Designing an antibody Fv against the toxin RelG

The binder covers a surface of RelG, a toxin from unclassified Bacteroidales, made up of one face of a helix, a loop bearing a phenylalanine, and a cluster of arginines on the strands.

Target: MYNVIFSKKAEKMLNKLPNDYYRLIKRHISSLEQNPRPFGYCKLVGSDDKYRIRTGDYRVVYSIKDDVLTVKVIKIDHRSEVYRV

Starting design: VH: DVQLQESGPSLVKPSQTLSLTCSVTGDFDSGDPWSWIRKFPGNRLEYMGYVASDGRTAYNPSLKSRISITRDTSKNQYYLDLNSVTTEDTATYYCANLNGPYWGQGTLVTVSA VL: DIVLTQSPATLSVTPGNSVSLSCRASQSVDFWLHWYQQKSHESPRLLIKYINFRESGIPSRFSGSGSGTDFTLSINSVETEDFGMYFCQQGNKLPLTFGGGTKLEIK

Folding the sequences together gives this model.
């Protein structure tokens, strides 16, 4: 069972979310404790240990350290923030 | 946005290999898993498996000895091969990206002598 | 495999009335429960994801509820375009599985 920790950037974004999104994203992140590679995850190109899952219009970027059973949530971004035109 | 379209033969003889192609346009995130799902006569849906961006595959155990899902990143295409088909493999076949709401139109494949 | 059992198999309703469609899982699917609509000759259309989160562009008359093993899709004031098949789908455990469907038809 993995220990999940948060960067300060991820904590700040989490506290800014609307209540429904906050609950949904917390549920997705909590599920990483038992399975850090759930259906729909992808490994980020150019990174050895960074991963992404999607939760509605948000993306959760995290790292996995299998040898110490730790998941670090690095950032949470809104989809529109990533692809602003 | 993202559009998917299945292509391949509509009629396959028993014991042959069913081969389908999923062509994707508008894909801005090629890291997602790409799935195949089929719908049998009588409205039963069956998840067949996926291929992910890192080449990882996962197949429904009911199909694991017969199924292969592959991709060609240069063509933005995803392929289903189902070996040794029988009439019970008659279905409408869909490709899908289940991280989003994206499904192809579906293609009916009939397995008949 | 996680079996999803949908009931009723067919539901006849007069437009304007409200309905509830049931999905029951053989084991917990946690929050990984989604609802699709499929009309004749169309692909499945995602309505509700993660139990109760409506997909963008889906009318507010559709809502989802439930937890663990018992889930409900509710349609308030059914409109004529709502008739068709409805499927639940679980994403908790591979292989992903679908329910047998509920046919919503005009009474």
């Amino acid at each position: 069972m993995y220990n999940v920790i948060f960067s300060k950037k991820a904590e700040k974004m989490l506290n800014k979310l609307p209540n429904d999104y906050y609950r949904l994203i917390k549920r997705h992140i909590s599920s990483l404790e038992q399975n850090p590679r759930p259906f729909g995850y992808c490994k980020l190109v150019g990174s050895d240990d960074k991963y992404r899952i999607r939760t509605g219009d948000y993306r959760v970027v995290y790292s996995i350290k299998d040898d110490v059973l730790t998941v670090k949530v690095i950032k949470i971004d809104h989809r529109s923030e990533v692809y602003r035109v | 946005d993202v559009q998917l379209q299945e292509s391949g033969p509509s009629l396959v003889k028993p014991s042959q290999t069913l081969s389908l192609t999923c062509s994707v346009t508008g894909d801005f995130d090629s890291g997602d898993p790409w799935s195949w799902i089929r719908k049998f006569p009588g409205n039963r849906l069956e998840y067949m498996g996926y291929v992910a961006s890192d080449g990882r595959t996962a197949y429904n155990p009911s199909l694991k000895s017969r199924i292969s899902i592959t991709r060609d990143t240069s063509k933005n295409q995803y392929y289903l091969d189902l070996n040794s088909v029988t009439t019970e493999d008659t279905a409408t076949y869909y490709c899908a990206n289940l991280n989003g709401p994206y499904w192809g139109q579906g293609t009916l494949v009939t397995v008949s002598a | 495999d996680i079996v999803l059992t949908q009931s009723p198999a067919t539901l006849s309703v007069t437009p304007g009335n409200s309905v509830s469609l049931s999905c029951r899982a053989s084991q917990s699917v946690d929050f990984w429960l989604h609802w699709y609509q499929q009309k004749s000759h169309e692909s499945p259309r995602l309505l509700i994801k993660y139990i109760n989160f409506r997909e963008s562009g889906i009318p507010s008359r559709f809502s989802g509820s439930g937890s663990g093993t018992d889930f409900t899709l509710s349609i308030n004031s059914v409109e004529t375009e709502d008739f068709g098949m409805y499927f639940c789908q679980q994403g908790n455990k591979l292989p992903l599985t679908f329910g047998g469907g509920t046919k919503l038809e005009i009474k």

Binder residues are marked HC (heavy chain) or LC (light chain) and numbered sequentially along each chain; unmarked residues are the target's. All structures and binding effects here come from computation, not experiment. Each variant is built on, and compared with, the working design, the best one so far.

We begin with HC D32N, at a CDR-H1 aspartate that forms salt bridges with R52 and R54. When it is introduced, the predicted complex is far weaker. No reliable pose emerges. Asparagine keeps the shape but not the charge, so the arginines probably need an anion here.

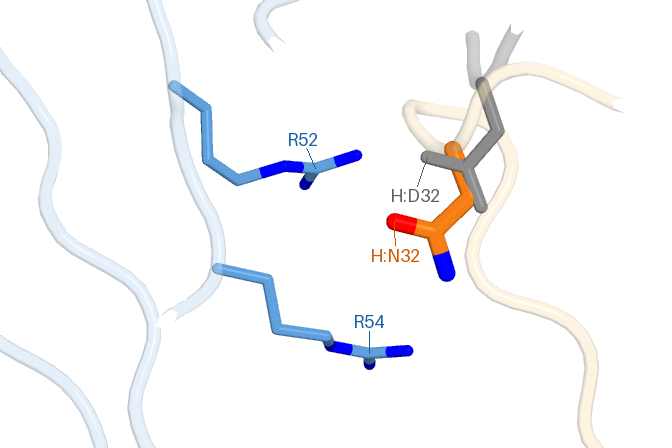
HC D32N beside R52 and R54, with the old side chain gray, the new one orange and target residues blue. Only one of the repeated predictions is pictured each time, with dashes for its possible hydrogen bonds; the text counts only contacts that most of the models share.

The next variant combines HC Y50V and LC F53H. The tyrosine rests on F39, and the phenylalanine on Y21 and L24. Next to the working design, it is predicted to bind much worse. The pose is uncertain. Both substitutions reduce nonpolar surface, and either could be responsible.

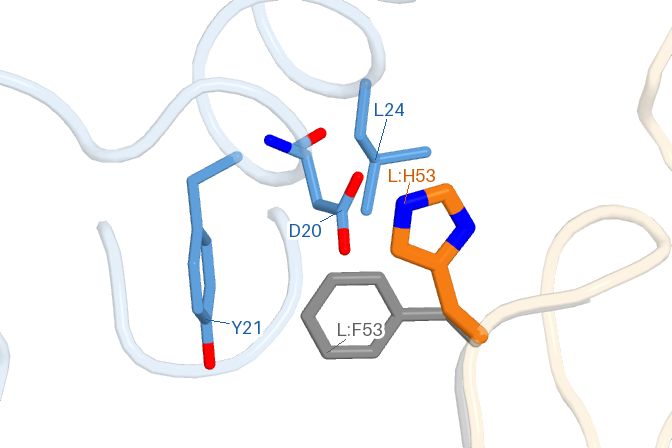
LC F53H with D20, Y21 and L24, the variant overlaid on the earlier design's pose.

HC Y102Q replaces a CDR-H3 tyrosine that only grazes R79. The computed verdict is inconsequential, and the tyrosine stays. Glutamine makes no lasting target contact, suggesting that the touch on R79 contributes little.

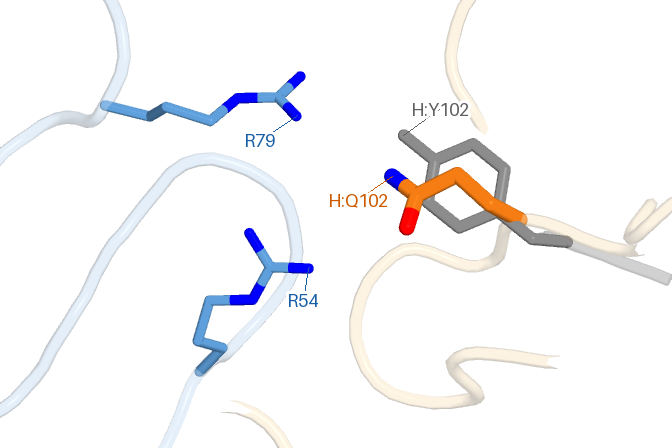
HC Y102Q with R54 and R79.

LC Y50D changes a CDR-L2 ring lying against L24 and H28. Assuming the binder acquires it, the modelled complex is about as stable as before, so it is not adopted. Aspartate keeps both contacts and adds a hydrogen bond to H28 and a backbone one with R27, perhaps offsetting the lost ring.

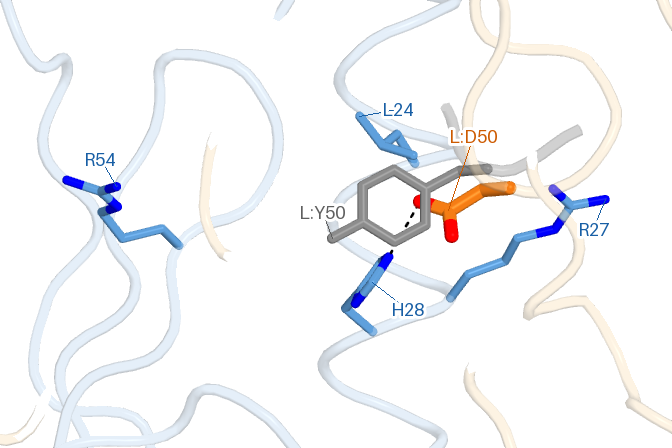
LC Y50D with L24, R27, H28 and R54.

LC L96Y alters a CDR-L3 leucine that leans on F39. If we introduce it, we expect much looser binding. The model finds no dependable pose; a larger, rigid side chain with a polar tip may not fit beside F39.

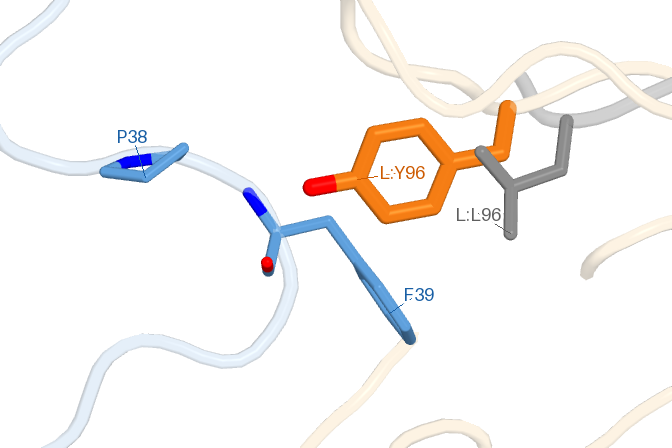
LC L96Y with P38 and F39.

HC Y102N returns to the tyrosine at the edge of R79. With this substitution, the predicted complex is much weaker. Its pose is unresolved. Since glutamine is tolerated, the contacts do not explain the loss.

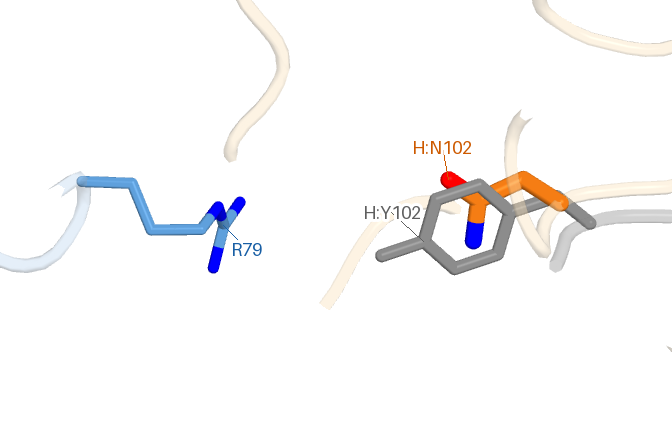
HC Y102N with R79.

HC Y50F removes the hydroxyl from the CDR-H2 tyrosine on F39. Compared with the working design, this variant is predicted to bind better, and it takes over. The ring still packs on F39. The hydroxyl has no hydrogen-bond partner on the target, so a fully nonpolar ring plausibly suits the site better.

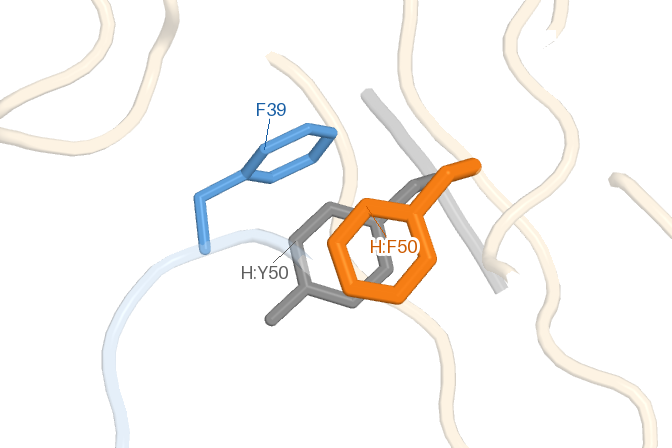
HC Y50F with F39.

HC S35I and HC R56F come together. The serine brushes F39, while the arginine packs on Y41 and hydrogen-bonds to it, backbone included. The computed effect is strongly detrimental. No trustworthy pose results. Phenylalanine cannot supply those hydrogen bonds and isoleucine may crowd F39, but we cannot separate the two effects.

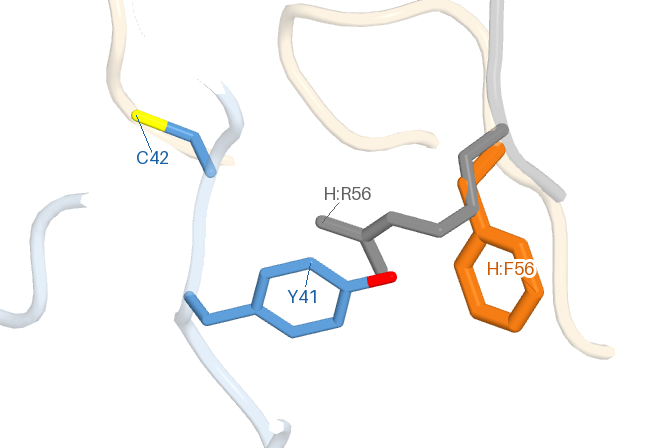
HC R56F with Y41 and C42, the variant superimposed on the earlier design's pose.

HC R56K changes the same partner of Y41, alongside LC N52S at a position with no regular target contact. With both in place, the complex is expected to be far less stable. Lysine hardly reaches Y41, and the serine stays clear of the target. Positive charge alone seems not to replace arginine's flat, multiply bonding group, though the LC substitution may contribute.

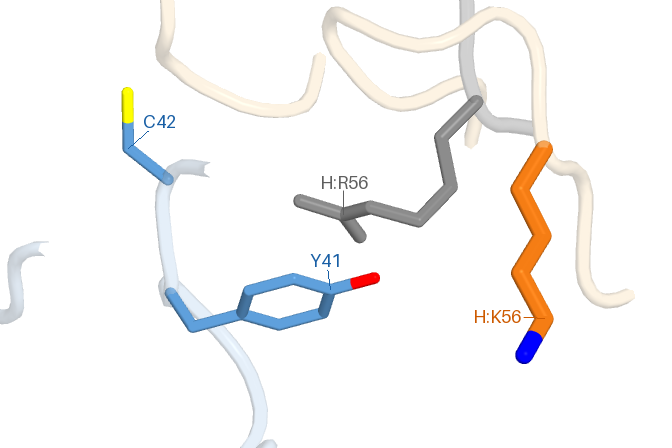
HC R56K with Y41 and C42.

LC W32R replaces a CDR-L1 tryptophan that lies against H28 and P38. If we make this change, we see tighter predicted binding, and the variant becomes the working design. Arginine gives up that packing for a hydrogen bond to S31. This end of the helix appears to suit a long polar side chain better than a bulky ring.

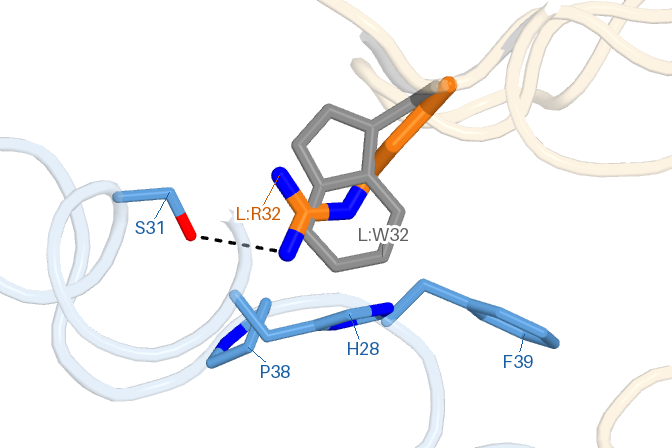
LC W32R with H28, S31, P38 and F39.

LC F31Y adds a hydroxyl to the neighboring ring, which sits on R27 and H28. When it is introduced, the modelled complex is essentially no different, and the working design stands. Tyrosine keeps the packing, extends it to S31 and hydrogen-bonds to H28. That bond may merely repay the cost of taking the hydroxyl out of water.

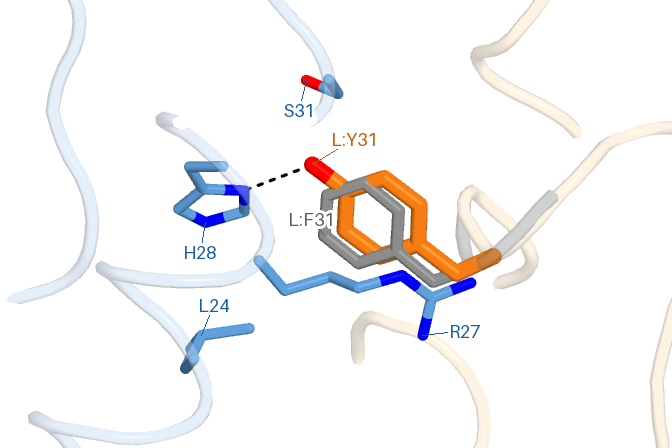
LC F31Y with L24, R27, H28 and S31.

LC G91F puts a ring on a CDR-L3 glycine in faint contact with F39. Against the working design, the variant is predicted to bind worse. The ring does pack on F39, and LC F31 gains contact with L24. More contact need not help: the bulk may crowd the site or strain the loop.

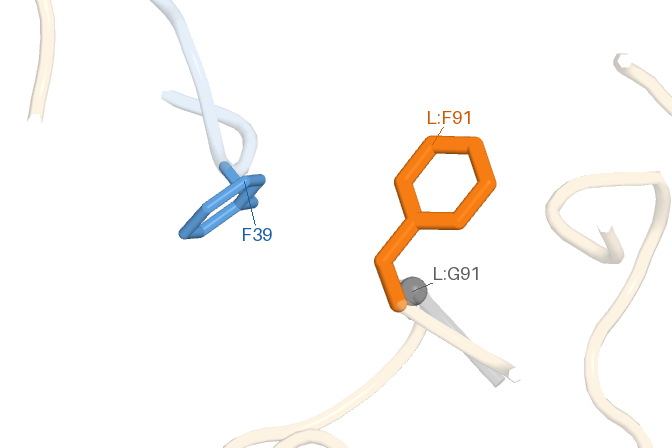
LC G91F with F39.

HC S35A and HC D54Y change residues that lightly touch F39 and K43, respectively. The pair is computed to be detrimental. Alanine loses its contact, tyrosine packs on K43, and the pose shifts. HC S53, HC R56 and HC L98 gain hydrogen bonds, but HC P33 leaves F39 and HC N99 leaves G40. The original hold on the loop is probably worth more, whichever substitution disturbs it.

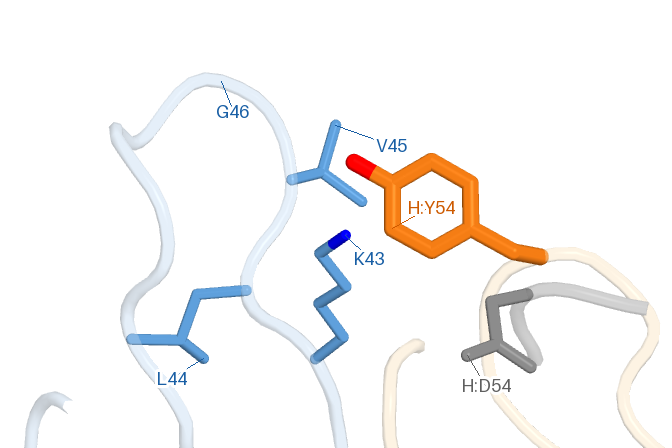
HC D54Y with K43, L44, V45 and G46.

LC L96R revisits the leucine on F39. Assuming the binder takes it on, the predicted complex is much less stable. Arginine still packs on F39 and LC F31 reaches L24, but HC L98 loses F39. As with tyrosine, a larger and more polar residue seems to upset this nonpolar cluster.

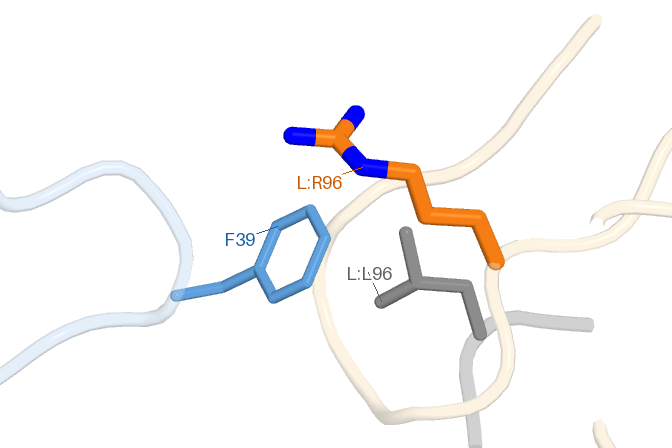
LC L96R with F39.

HC G31V is paired with HC N99L. The glycine skims C42 and R52; the asparagine packs on G40 and hydrogen-bonds to its backbone. If we introduce both, we expect far looser binding. Neither new residue holds a target contact. HC D29 loses its salt bridge to R52 and HC P33 leaves F39 and G40, while LC F31 and LC Y50 gain helix contacts. Leucine cannot make the side-chain hydrogen bond, and valine may distort CDR-H1; either could matter.

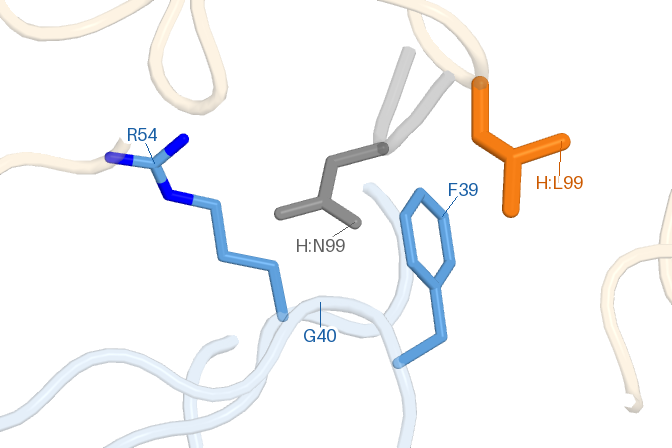
HC N99L with F39, G40 and R54.

HC F50R exchanges the ring on F39 for a charged side chain. Once it is introduced, the modelled complex is far weaker. Arginine still lies on F39, and HC S53 and HC D54 gain hydrogen bonds. However, HC R56 loses its packing and backbone bond with Y41 and comes near the like-charged R37. This position evidently prefers a nonpolar ring.

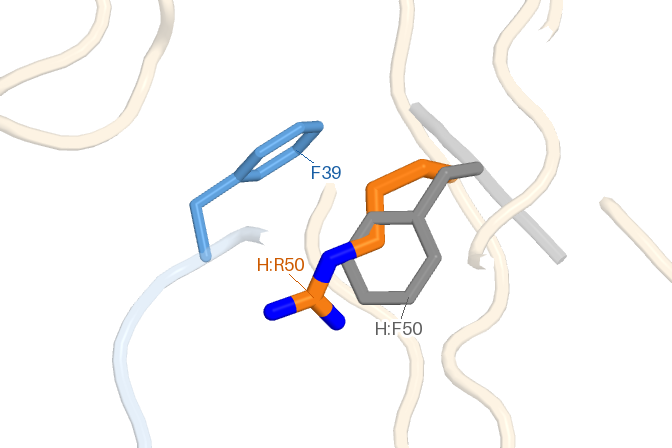
HC F50R with F39.

LC G91Y again replaces the glycine that just touches F39. Next to the working design, it is predicted to bind worse. Tyrosine packs on F39 as phenylalanine does, so the shared bulk is a likelier cause than the hydroxyl.

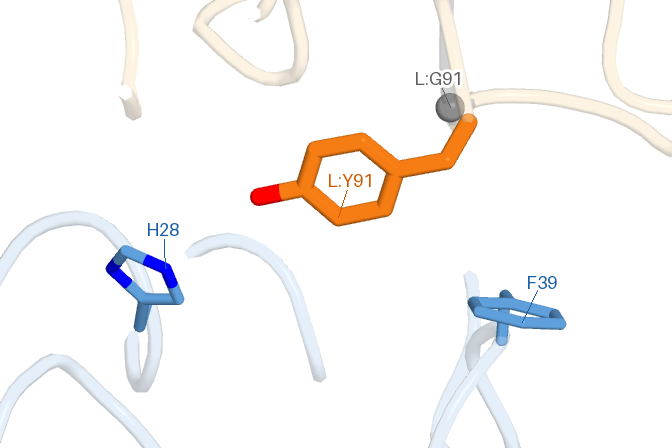
LC G91Y with H28 and F39.

LC F31Y, at the ring on R27 and H28, now comes with LC I51E, at a CDR-L2 residue lacking steady target contact. The computed verdict is beneficial, and both are kept. Tyrosine packs on R27, H28 and S31 and hydrogen-bonds to the latter two. Glutamate forms a salt bridge with R27, while LC D30 loses its own. Since LC F31Y alone changes little, the gain probably comes from a better placed acid, by itself or together with the tyrosine.

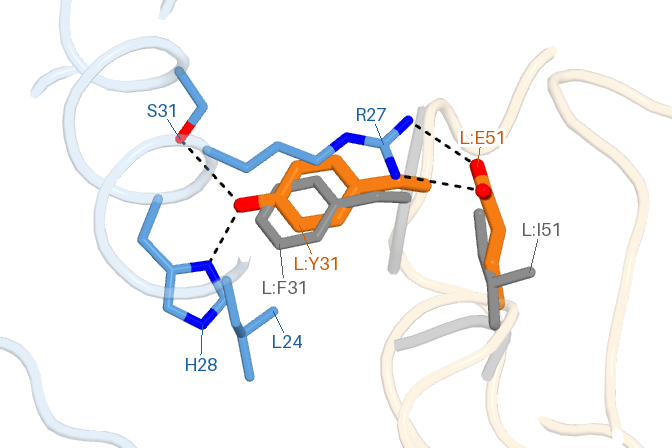
LC F31Y and LC I51E with L24, R27, H28 and S31.

This is the best design overall, carrying HC Y50F, LC F31Y, LC W32R and LC I51E. Its interface is modelled with confidence, and it is predicted to bind far better than the start.

Final design: VH: DVQLQESGPSLVKPSQTLSLTCSVTGDFDSGDPWSWIRKFPGNRLEYMGFVASDGRTAYNPSLKSRISITRDTSKNQYYLDLNSVTTEDTATYYCANLNGPYWGQGTLVTVSA VL: DIVLTQSPATLSVTPGNSVSLSCRASQSVDYRLHWYQQKSHESPRLLIKYENFRESGIPSRFSGSGSGTDFTLSINSVETEDFGMYFCQQGNKLPLTFGGGTKLEIK

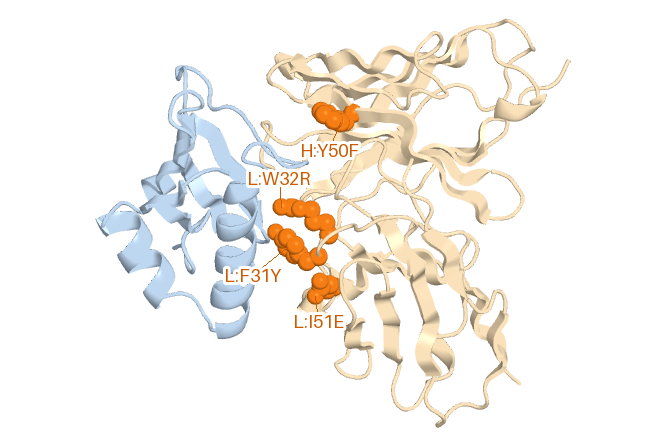
The final complex, target pale blue and binder pale orange, with side chains that differ from the start as orange spheres.

What does RelG want from a binder? Around F39, the predictions favor a nonpolar cluster of HC P33, HC F50, HC L98, LC L94 and LC L96, with LC G91 left small. They favor hydrogen bonds to the adjoining loop, from HC N99 to G40 and HC R56 to Y41, although those two positions are changed only in paired substitutions. The target's arginines call for acids: HC D32 above all, against R52 and R54, with HC D29 at R52, HC D27 at R79 and LC E51 at R27. Along the helix, LC F53 covers Y21 and L24, LC position 50 accepts tyrosine or aspartate, and LC Y31 and LC R32 supply hydrogen bonds around H28 and S31. The predictions argue against neutralizing HC D32, placing extra bulk or charge beside F39, putting asparagine at HC position 102, and trading the hold on the target's loop for new contacts elsewhere.